Engineer: The target is a CoA-binding protein.

Target sequence: MPTIAVVGAGPDRRKFSNKCVRAYLAAGWTVFPVHPTAETVEGIAVSKTIADIPVGKLDRVSVYLPPAVGVKAVEDLTVKPVGEVWLNPGADGPEVVAKAKELGLNVVQGCSIVDIGYSPAQFPEE

Starting minibinder sequence: DDKILEFFQTPDALYLFIKVGGNLYEVFLDAGTLLILELNVKTGKWRMIVYEKSPKWTALSTKEEVFEYAKLKIKAQ

Computed backbone of the complex, before any changes:
Amino acid sequence: MPTIAVVGAGPDRRKFSNKCVRAYLAAGWTVFPVHPTAETVEGIAVSKTIADIPVGKLDRVSVYLPPAVGVKAVEDLTVKPVGEVWLNPGADGPEVVAKAKELGLNVVQGCSIVDIGYSPAQFPEE
Amino acid sequence: DDKILEFFQTPDALYLFIKVGGNLYEVFLDAGTLLILELNVKTGKWRMIVYEKSPKWTALSTKEEVFEYAKLKIKAQ
């Protein structure tokens, strides 16, 4: 069963990051929300950092952070093997993309929800 | 015929659900980025056909402006 970390995923169902958690759950992935302060997201226990995620590798990481913190966030991805790193719209500042590529990460700029065939509009906001 | 089926607008974002050339699309405009998704009617899955960043896109762009632009991008596919 493929694994994904959703970085910046909180409990607010209006946010694309929360919709991403729900989309990957619907697609049958094991989902790890990552957030500095939330305790649960969509019934899942939240990890504070990538290092805290209780698996040895991740097939995908989807990033929903503003660029101001995105550079540090992609540096933190080097603590364990990761497959693709998706920088979603609003998270794909040129400095974040450049840092991720410098670190040898497999960067994709795009919407990770759409990549598995869903639209964000399919996920209710209430 | 080509038309807007639904739209939704906040100060930060614009969403359109549209019919163009007999096919269904969704348009998201947020954070200076325009996305256009196409529905695959055989599989029921959406795919991204346009991903465009430009300072010309703001949350204040009108639904008509975005719709006409989306039609041009769709026809260019």

Analyst: Every structure and outcome here is a computational prediction, not a measurement.

Engineer: How does F28S+L37F+W46S in the binder look for binding?

Analyst: Very poor; predicted binding deteriorates sharply. In the starting binder, F28 rests on target P120, L37 meets target V114 and S119, and W46 lies against target Y118 and S119 while its backbone hydrogen-bonds to that of target G117. The mutant has no reliable modelled placement. Two aromatic rings are removed and another is added, so the cause can't be isolated.

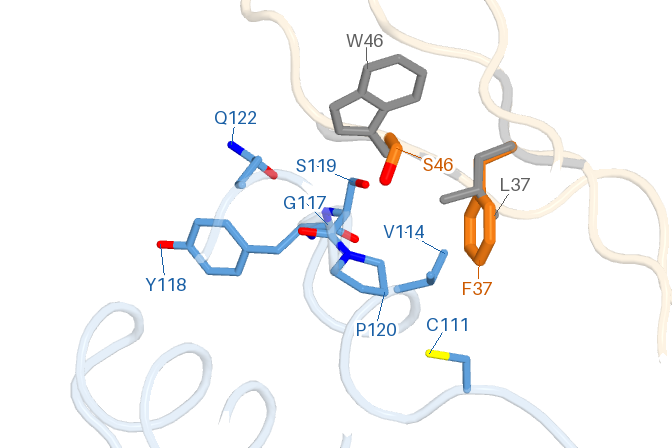
Binder W46S and L37F, laid onto the earlier design's pose near target V114, G117, Y118 and S119, with old side chains gray, new ones orange and target residues blue. Each close-up shows one of several predicted models, with close polar atoms joined by dashes; some don't hold up in repeat predictions, and the text doesn't count them.

Engineer: L37F alone: good idea or bad idea for binding?

Analyst: Bad idea; predicted binding drops far below the start. Leucine fits against target V114 and S119, whereas phenylalanine leaves the binder without a convincing pose. Both are hydrophobic, so the likely problem is the larger, rigid ring.

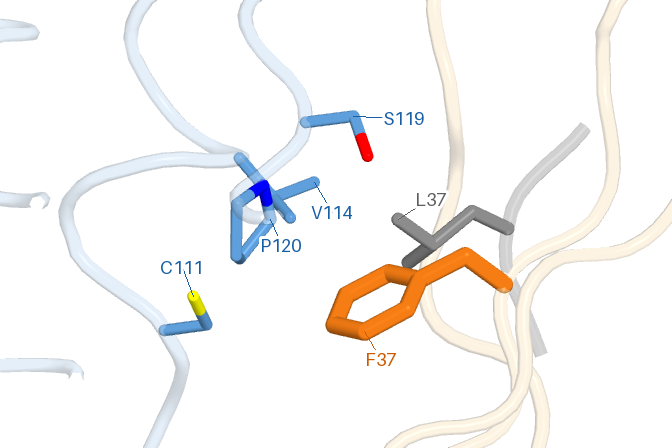
Binder L37F beside target C111, V114, S119 and P120.

Engineer: If the starting design acquires E26D, which direction does binding move?

Analyst: Upward, most likely, and by a lot. This becomes the best design so far. Both glutamate and aspartate hydrogen-bond to target S119 from the binder's third strand, and nearby binder F28 gains contact with target A121. Aspartate keeps the charge but is one methylene shorter, which may hold the same bond with less flexibility and let the surfaces settle closer.

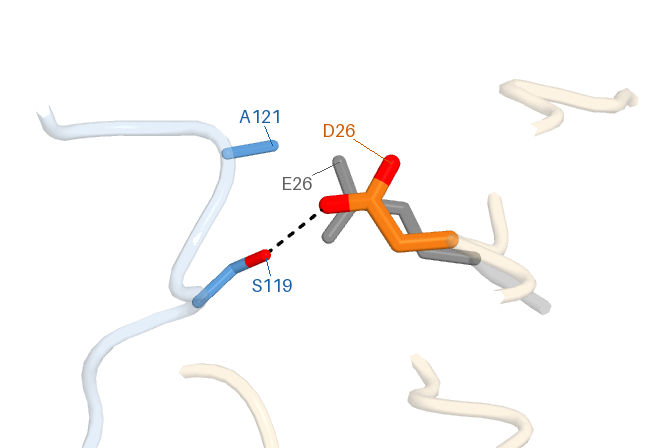
Binder E26D with target S119 and A121.

Engineer: With D26 carried forward, does M48Q raise binding?

Analyst: It doesn't; it lowers predicted binding. Binder M48, on the fifth strand, nestles against target C111 and V114. Glutamine only grazes V114, and binder L35 loses target P89, although binder Y51 picks up target G110. A polar amide probably suits this nonpolar patch less well than methionine does.

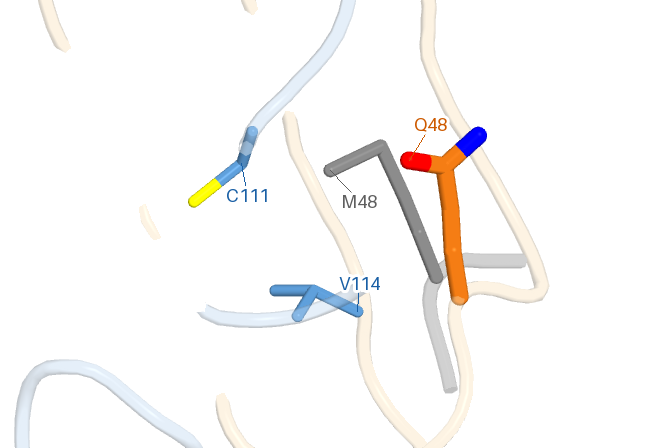
Binder M48Q next to target C111 and V114.

Engineer: Which binds more tightly, the D26Q+W46L+Y51M mutant or the best design so far?

Analyst: The best design so far, by a wide predicted margin. Its D26 hydrogen-bonds to target S119, its W46 lies along target G117 to S119, and its Y51 touches target P89 and hydrogen-bonds to target D92. The mutant alters both patches and can't be placed with confidence, so no single mutation takes the blame.

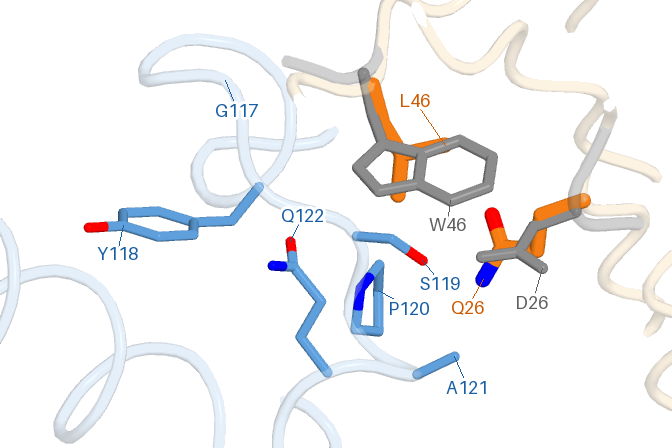
Binder W46L and D26Q, overlaid on the earlier design's pose near target G117, Y118, S119 and A121.

Engineer: How does F28V+T33L+W46T look for binding?

Analyst: Poor; computed binding deteriorates badly. Beforehand, binder F28 covers target P120 and A121, binder T33 meets target P89, and binder W46 covers target Y118 and S119. No dependable pose remains afterward. Valine and threonine favor strands but offer much less surface than the rings they replace, which may matter, though T33L could contribute too.

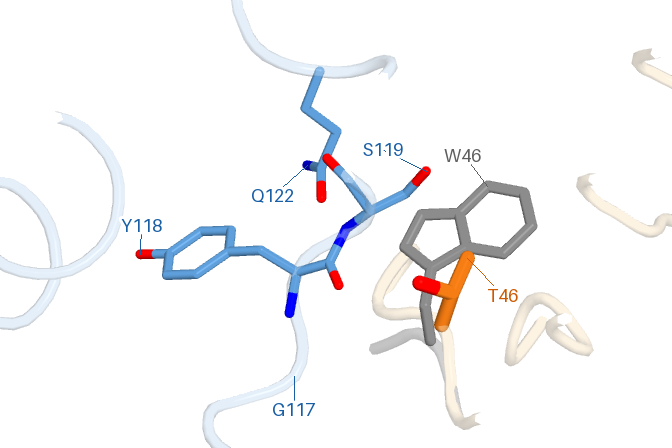
Binder W46T, placed on the earlier design's pose beside target G117, Y118, S119 and Q122.

Engineer: Y15F+M48I+Y51F: good idea or bad idea?

Analyst: Bad idea; expected binding drops steeply, and the placement becomes uncertain. Binder Y15 normally contacts target A121, binder M48 reaches target C111 and V114, and binder Y51 touches target P89 and hydrogen-bonds to target D92. The mutations look conservative, but phenylalanine lacks the hydroxyl for that bond, and isoleucine is shorter and stiffer than methionine. Their separate costs are unknown.

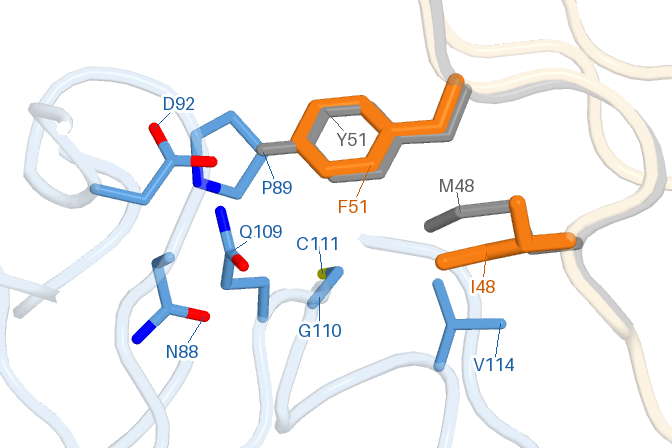
Binder Y51F and M48I among target P89, D92, G110, C111 and V114.

Engineer: Suppose the best design so far acquires L37D. Where does binding go?

Analyst: Far downward, most likely. Leucine's fit against target V114 and S119 gives way to no credible pose. Burying a carboxylate beside valine is probably costly. Taken with L37F, this suggests that binder position 37 needs both nonpolar character and the size of leucine.

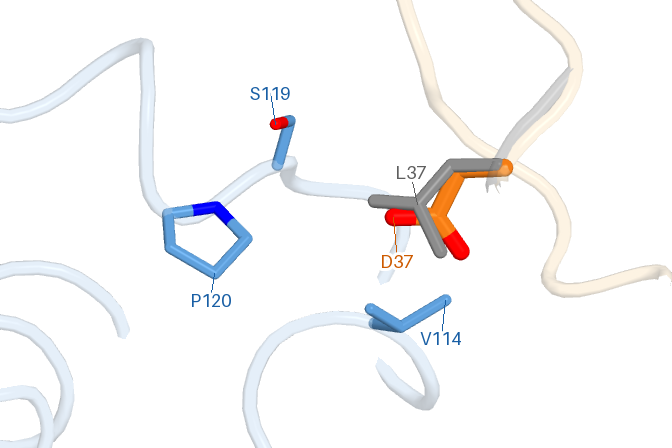
Binder L37D, laid onto the earlier design's pose by target V114, S119 and P120.

Engineer: Does T33S raise binding?

Analyst: It doesn't; predicted binding is about flat, so threonine stays. On the binder's fourth strand, T33 leans on target P89, while serine, lacking the methyl group, only brushes it. That contact seems to contribute little.

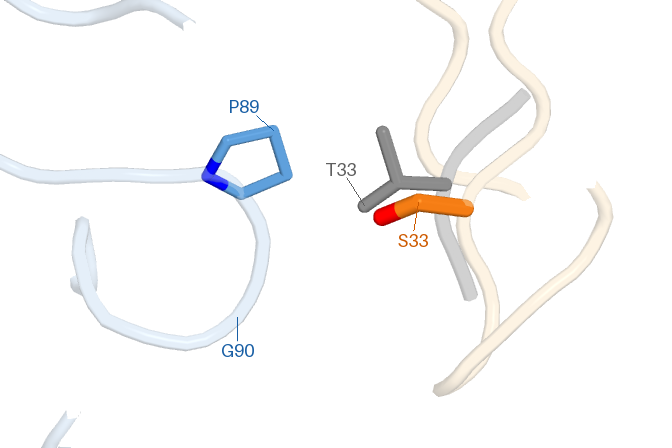
Binder T33S near target P89 and G90.

Engineer: Compare K3V+W46Y+L72K with the best design so far. Which binds more tightly?

Analyst: The best design so far is predicted to, by a large margin. Binder Y46 keeps tryptophan's backbone bond to target G117 and its contacts with target Y118 and S119, and adds target Q122. Binder D30 also settles against target F16. Binder positions 3 and 72 have no consistent target contact before or after. The contacts don't explain this loss; an effect on the binder's own fold is possible.

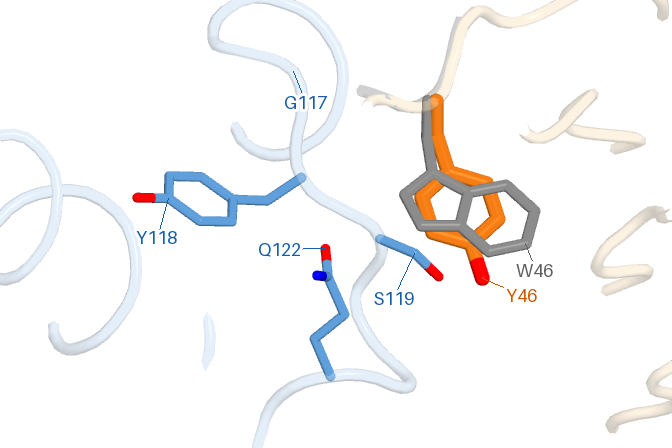
Binder W46Y alongside target G117, Y118, S119 and Q122.

Engineer: How does F28Y+W46Y+A70V look?

Analyst: Very poor; modelled binding falls a long way. The contacts of binder F28 with target P120 and A121, and of binder W46 with target G117 to S119, can't be followed into the mutant because its pose is unreliable. A70, in the binder's helix, has no regular target contact to begin with. This mutant alone can't separate the three effects.

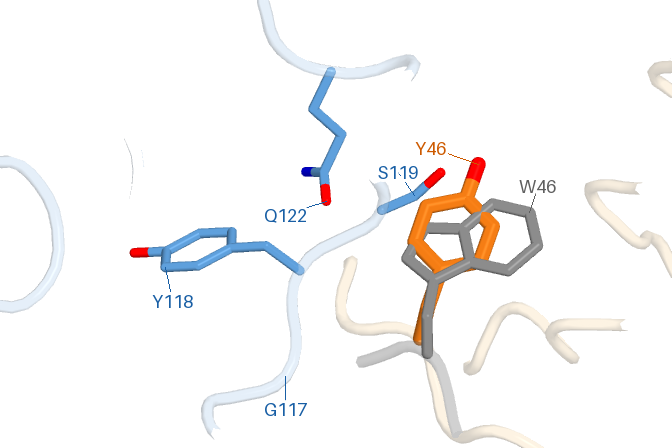
Binder W46Y with target G117 to S119 and Q122.

Engineer: F28Y by itself: good idea or bad idea?

Analyst: Bad idea; predicted binding drops heavily. Phenylalanine sits against target P120 and A121, and one added hydroxyl is enough to leave no trustworthy pose. That group may lack room or a hydrogen-bond partner on this nonpolar surface. It could account for the previous mutant's loss, without clearing the other two mutations.

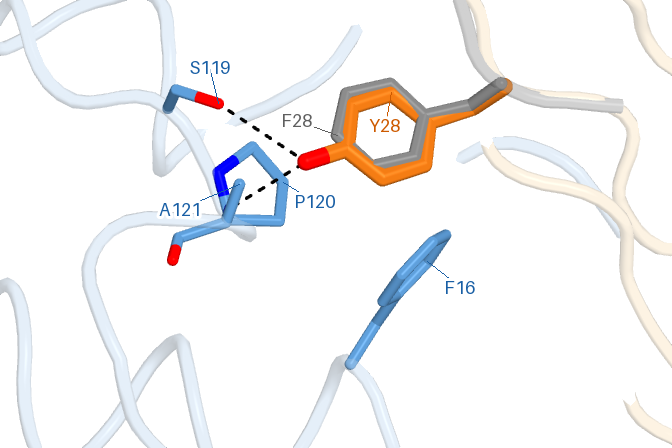
Binder F28Y amid target F16, S119, P120 and A121.

Engineer: If the best design so far acquires D30I, which way does binding move?

Analyst: Upward, most likely, and this becomes the best design so far. Aspartate, on the binder's third strand, hardly reaches target F16, while isoleucine contacts both F16 and P89 on the target. A hydrophobic side chain plausibly suits those rings better than a charge does. Binder D12 also gains a salt bridge to target K15, binder A13 meets target F16, and binder Y51 meets target G110, while binder T33 loses target P89.

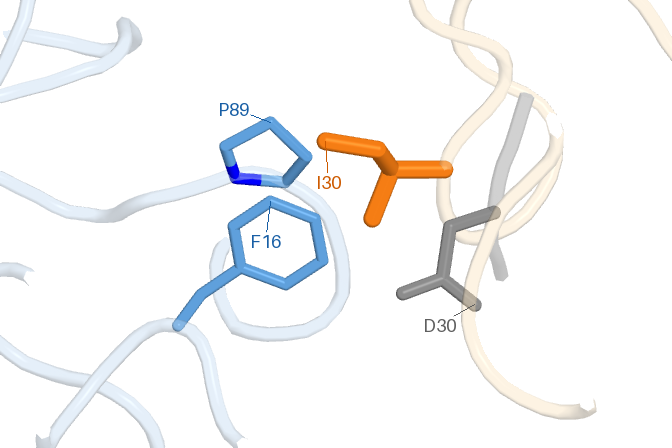
Binder D30I with target F16 and P89.

Engineer: Keeping I30, does A13V+F28N+L35H raise binding?

Analyst: It doesn't; it greatly lowers predicted binding. Before the mutations, binder A13 touches target F16, binder F28 spans target F16, P120 and A121, and binder L35 rests on target P89. Afterward there is no clear placement. Putting polar groups at two hydrophobic contacts is a plausible cause, but neither is isolated.

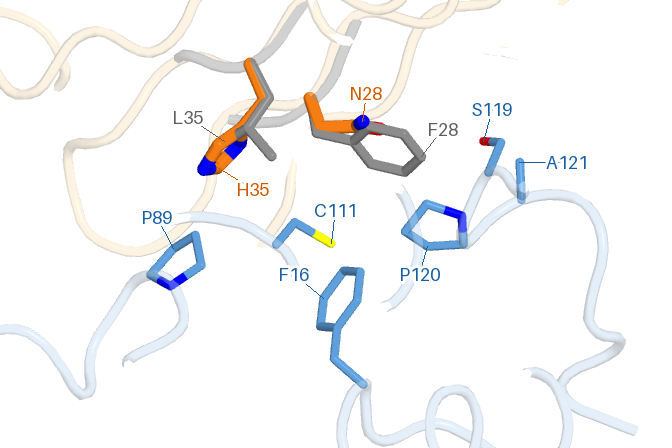
Binder F28N and L35H, overlaid on the earlier design's pose near target F16, P89, P120 and A121.

Engineer: Which binds more tightly, F8K+A13V+W57V or the best design so far?

Analyst: The mutant is predicted to, so all three mutations carry forward. Binder F8 skims target E125, while K8 has no lasting contact. Binder V13 touches target F16 less than alanine does, and binder loop position 57 has no stable contact either way. Elsewhere, binder A31 and T33 gain target P89 and binder L35 gains target C111, but binder I30 loses target P89 and the salt bridge to target K15 disappears. A small shift in seating may help, though the contacts give no clear explanation and no single mutation earns the credit.

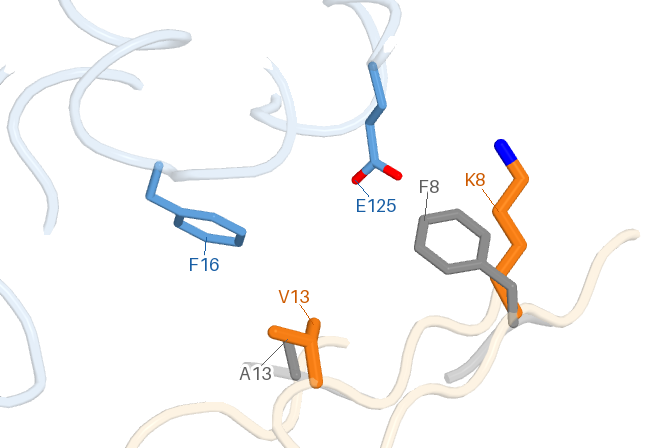
Binder A13V and F8K with target F16 and E125.

Engineer: How does L35P look for binding?

Analyst: Poor; expected binding deteriorates severely. Binder L35 lies against target P89 and C111, and the proline mutant finds no convincing pose. Proline lacks a backbone amide hydrogen and fits strands badly, so it may distort the fourth strand as well as removing leucine's contacts.

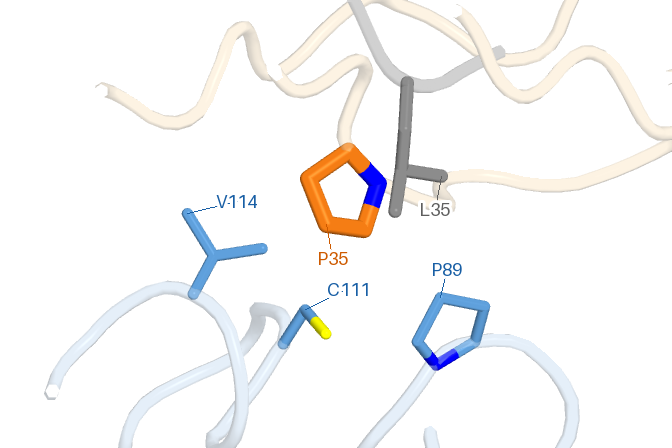
Binder L35P, set onto the earlier design's pose beside target P89, C111 and V114.

Engineer: Y15F: good idea or bad idea?

Analyst: Neither, really. Predicted binding holds steady, and Y15 stays. Either ring reaches target A121 from the binder's second strand, and binder K45 adds a contact with target G117. The hydroxyl appears dispensable, which points toward M48I or Y51F in the earlier triple mutant, although the surrounding sequence differs.

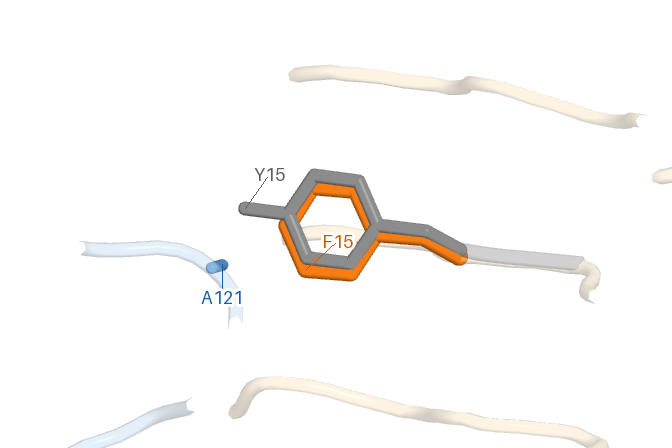
Binder Y15F next to target A121.

Engineer: If the best design so far acquires L35H+Y51L+K53R, which direction does binding move?

Analyst: Downward, most likely. Binder H35 keeps target P89 but loses target C111. Binder L51 gives up tyrosine's contact with target P89 and hydrogen bond to target D92, and only grazes target Q109 and G110. Binder R53 preserves lysine's salt bridge to D92. New contacts from binder V13 to target F16 and binder K45 to target G117 don't appear to compensate. Positions 35 and 51 are the likelier causes, though neither is isolated.

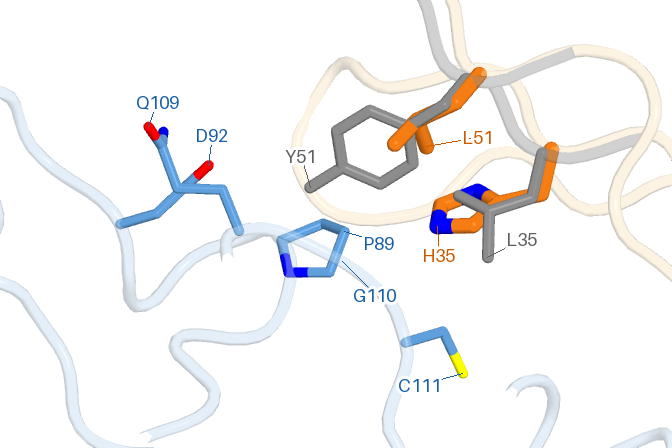
Binder Y51L and L35H among target P89, D92, Q109, G110 and C111.

Engineer: Which design is best overall?

Analyst: The one carrying F8K+A13V+E26D+D30I+W57V. It is predicted to bind far better than the start, with a confidently modelled interface.

Its sequence: DDKILEFKQTPDVLYLFIKVGGNLYDVFLIAGTLLILELNVKTGKWRMIVYEKSPKVTALSTKEEVFEYAKLKIKAQ

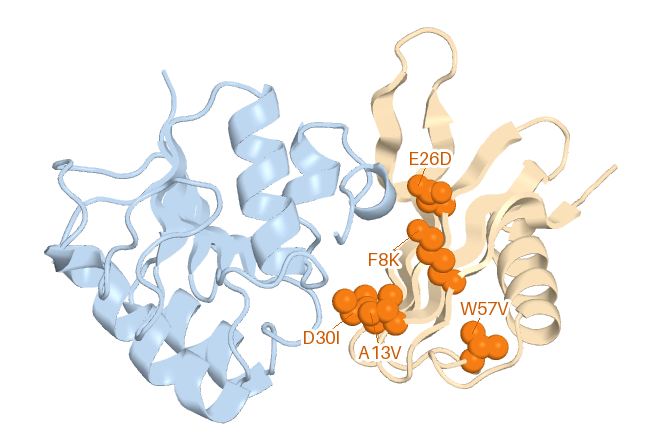
The whole final complex, with the target pale blue, the binder pale orange and side chains that differ from the start as orange spheres.

Engineer: What does this target want from a binder?

Analyst: The predictions favor a largely hydrophobic sheet face with a few well-placed polar groups. Along target G117 to A121, they favor a short acid at binder position 26 to hydrogen-bond with target S119, phenylalanine at 28, and either tyrosine or phenylalanine at 15. Binder W46 pairs its backbone with target G117; every mutant replacing it fares much worse, though always alongside other mutations.

Across target P89, C111 and V114, they favor binder L35, L37 and M48, and beside target F16, isoleucine over aspartate at binder position 30. Target D92 takes a hydrogen bond from binder Y51 and a salt bridge from a positive side chain at 53. Binder position 33 accepts threonine or serine.

On the binder, the predictions argue against a ring or a negative charge at 37, an added hydroxyl at 28, an amide at 48 and proline at 35. Close fit appears to matter enough that even substitutions between similar residues deserve caution at 28 and 37.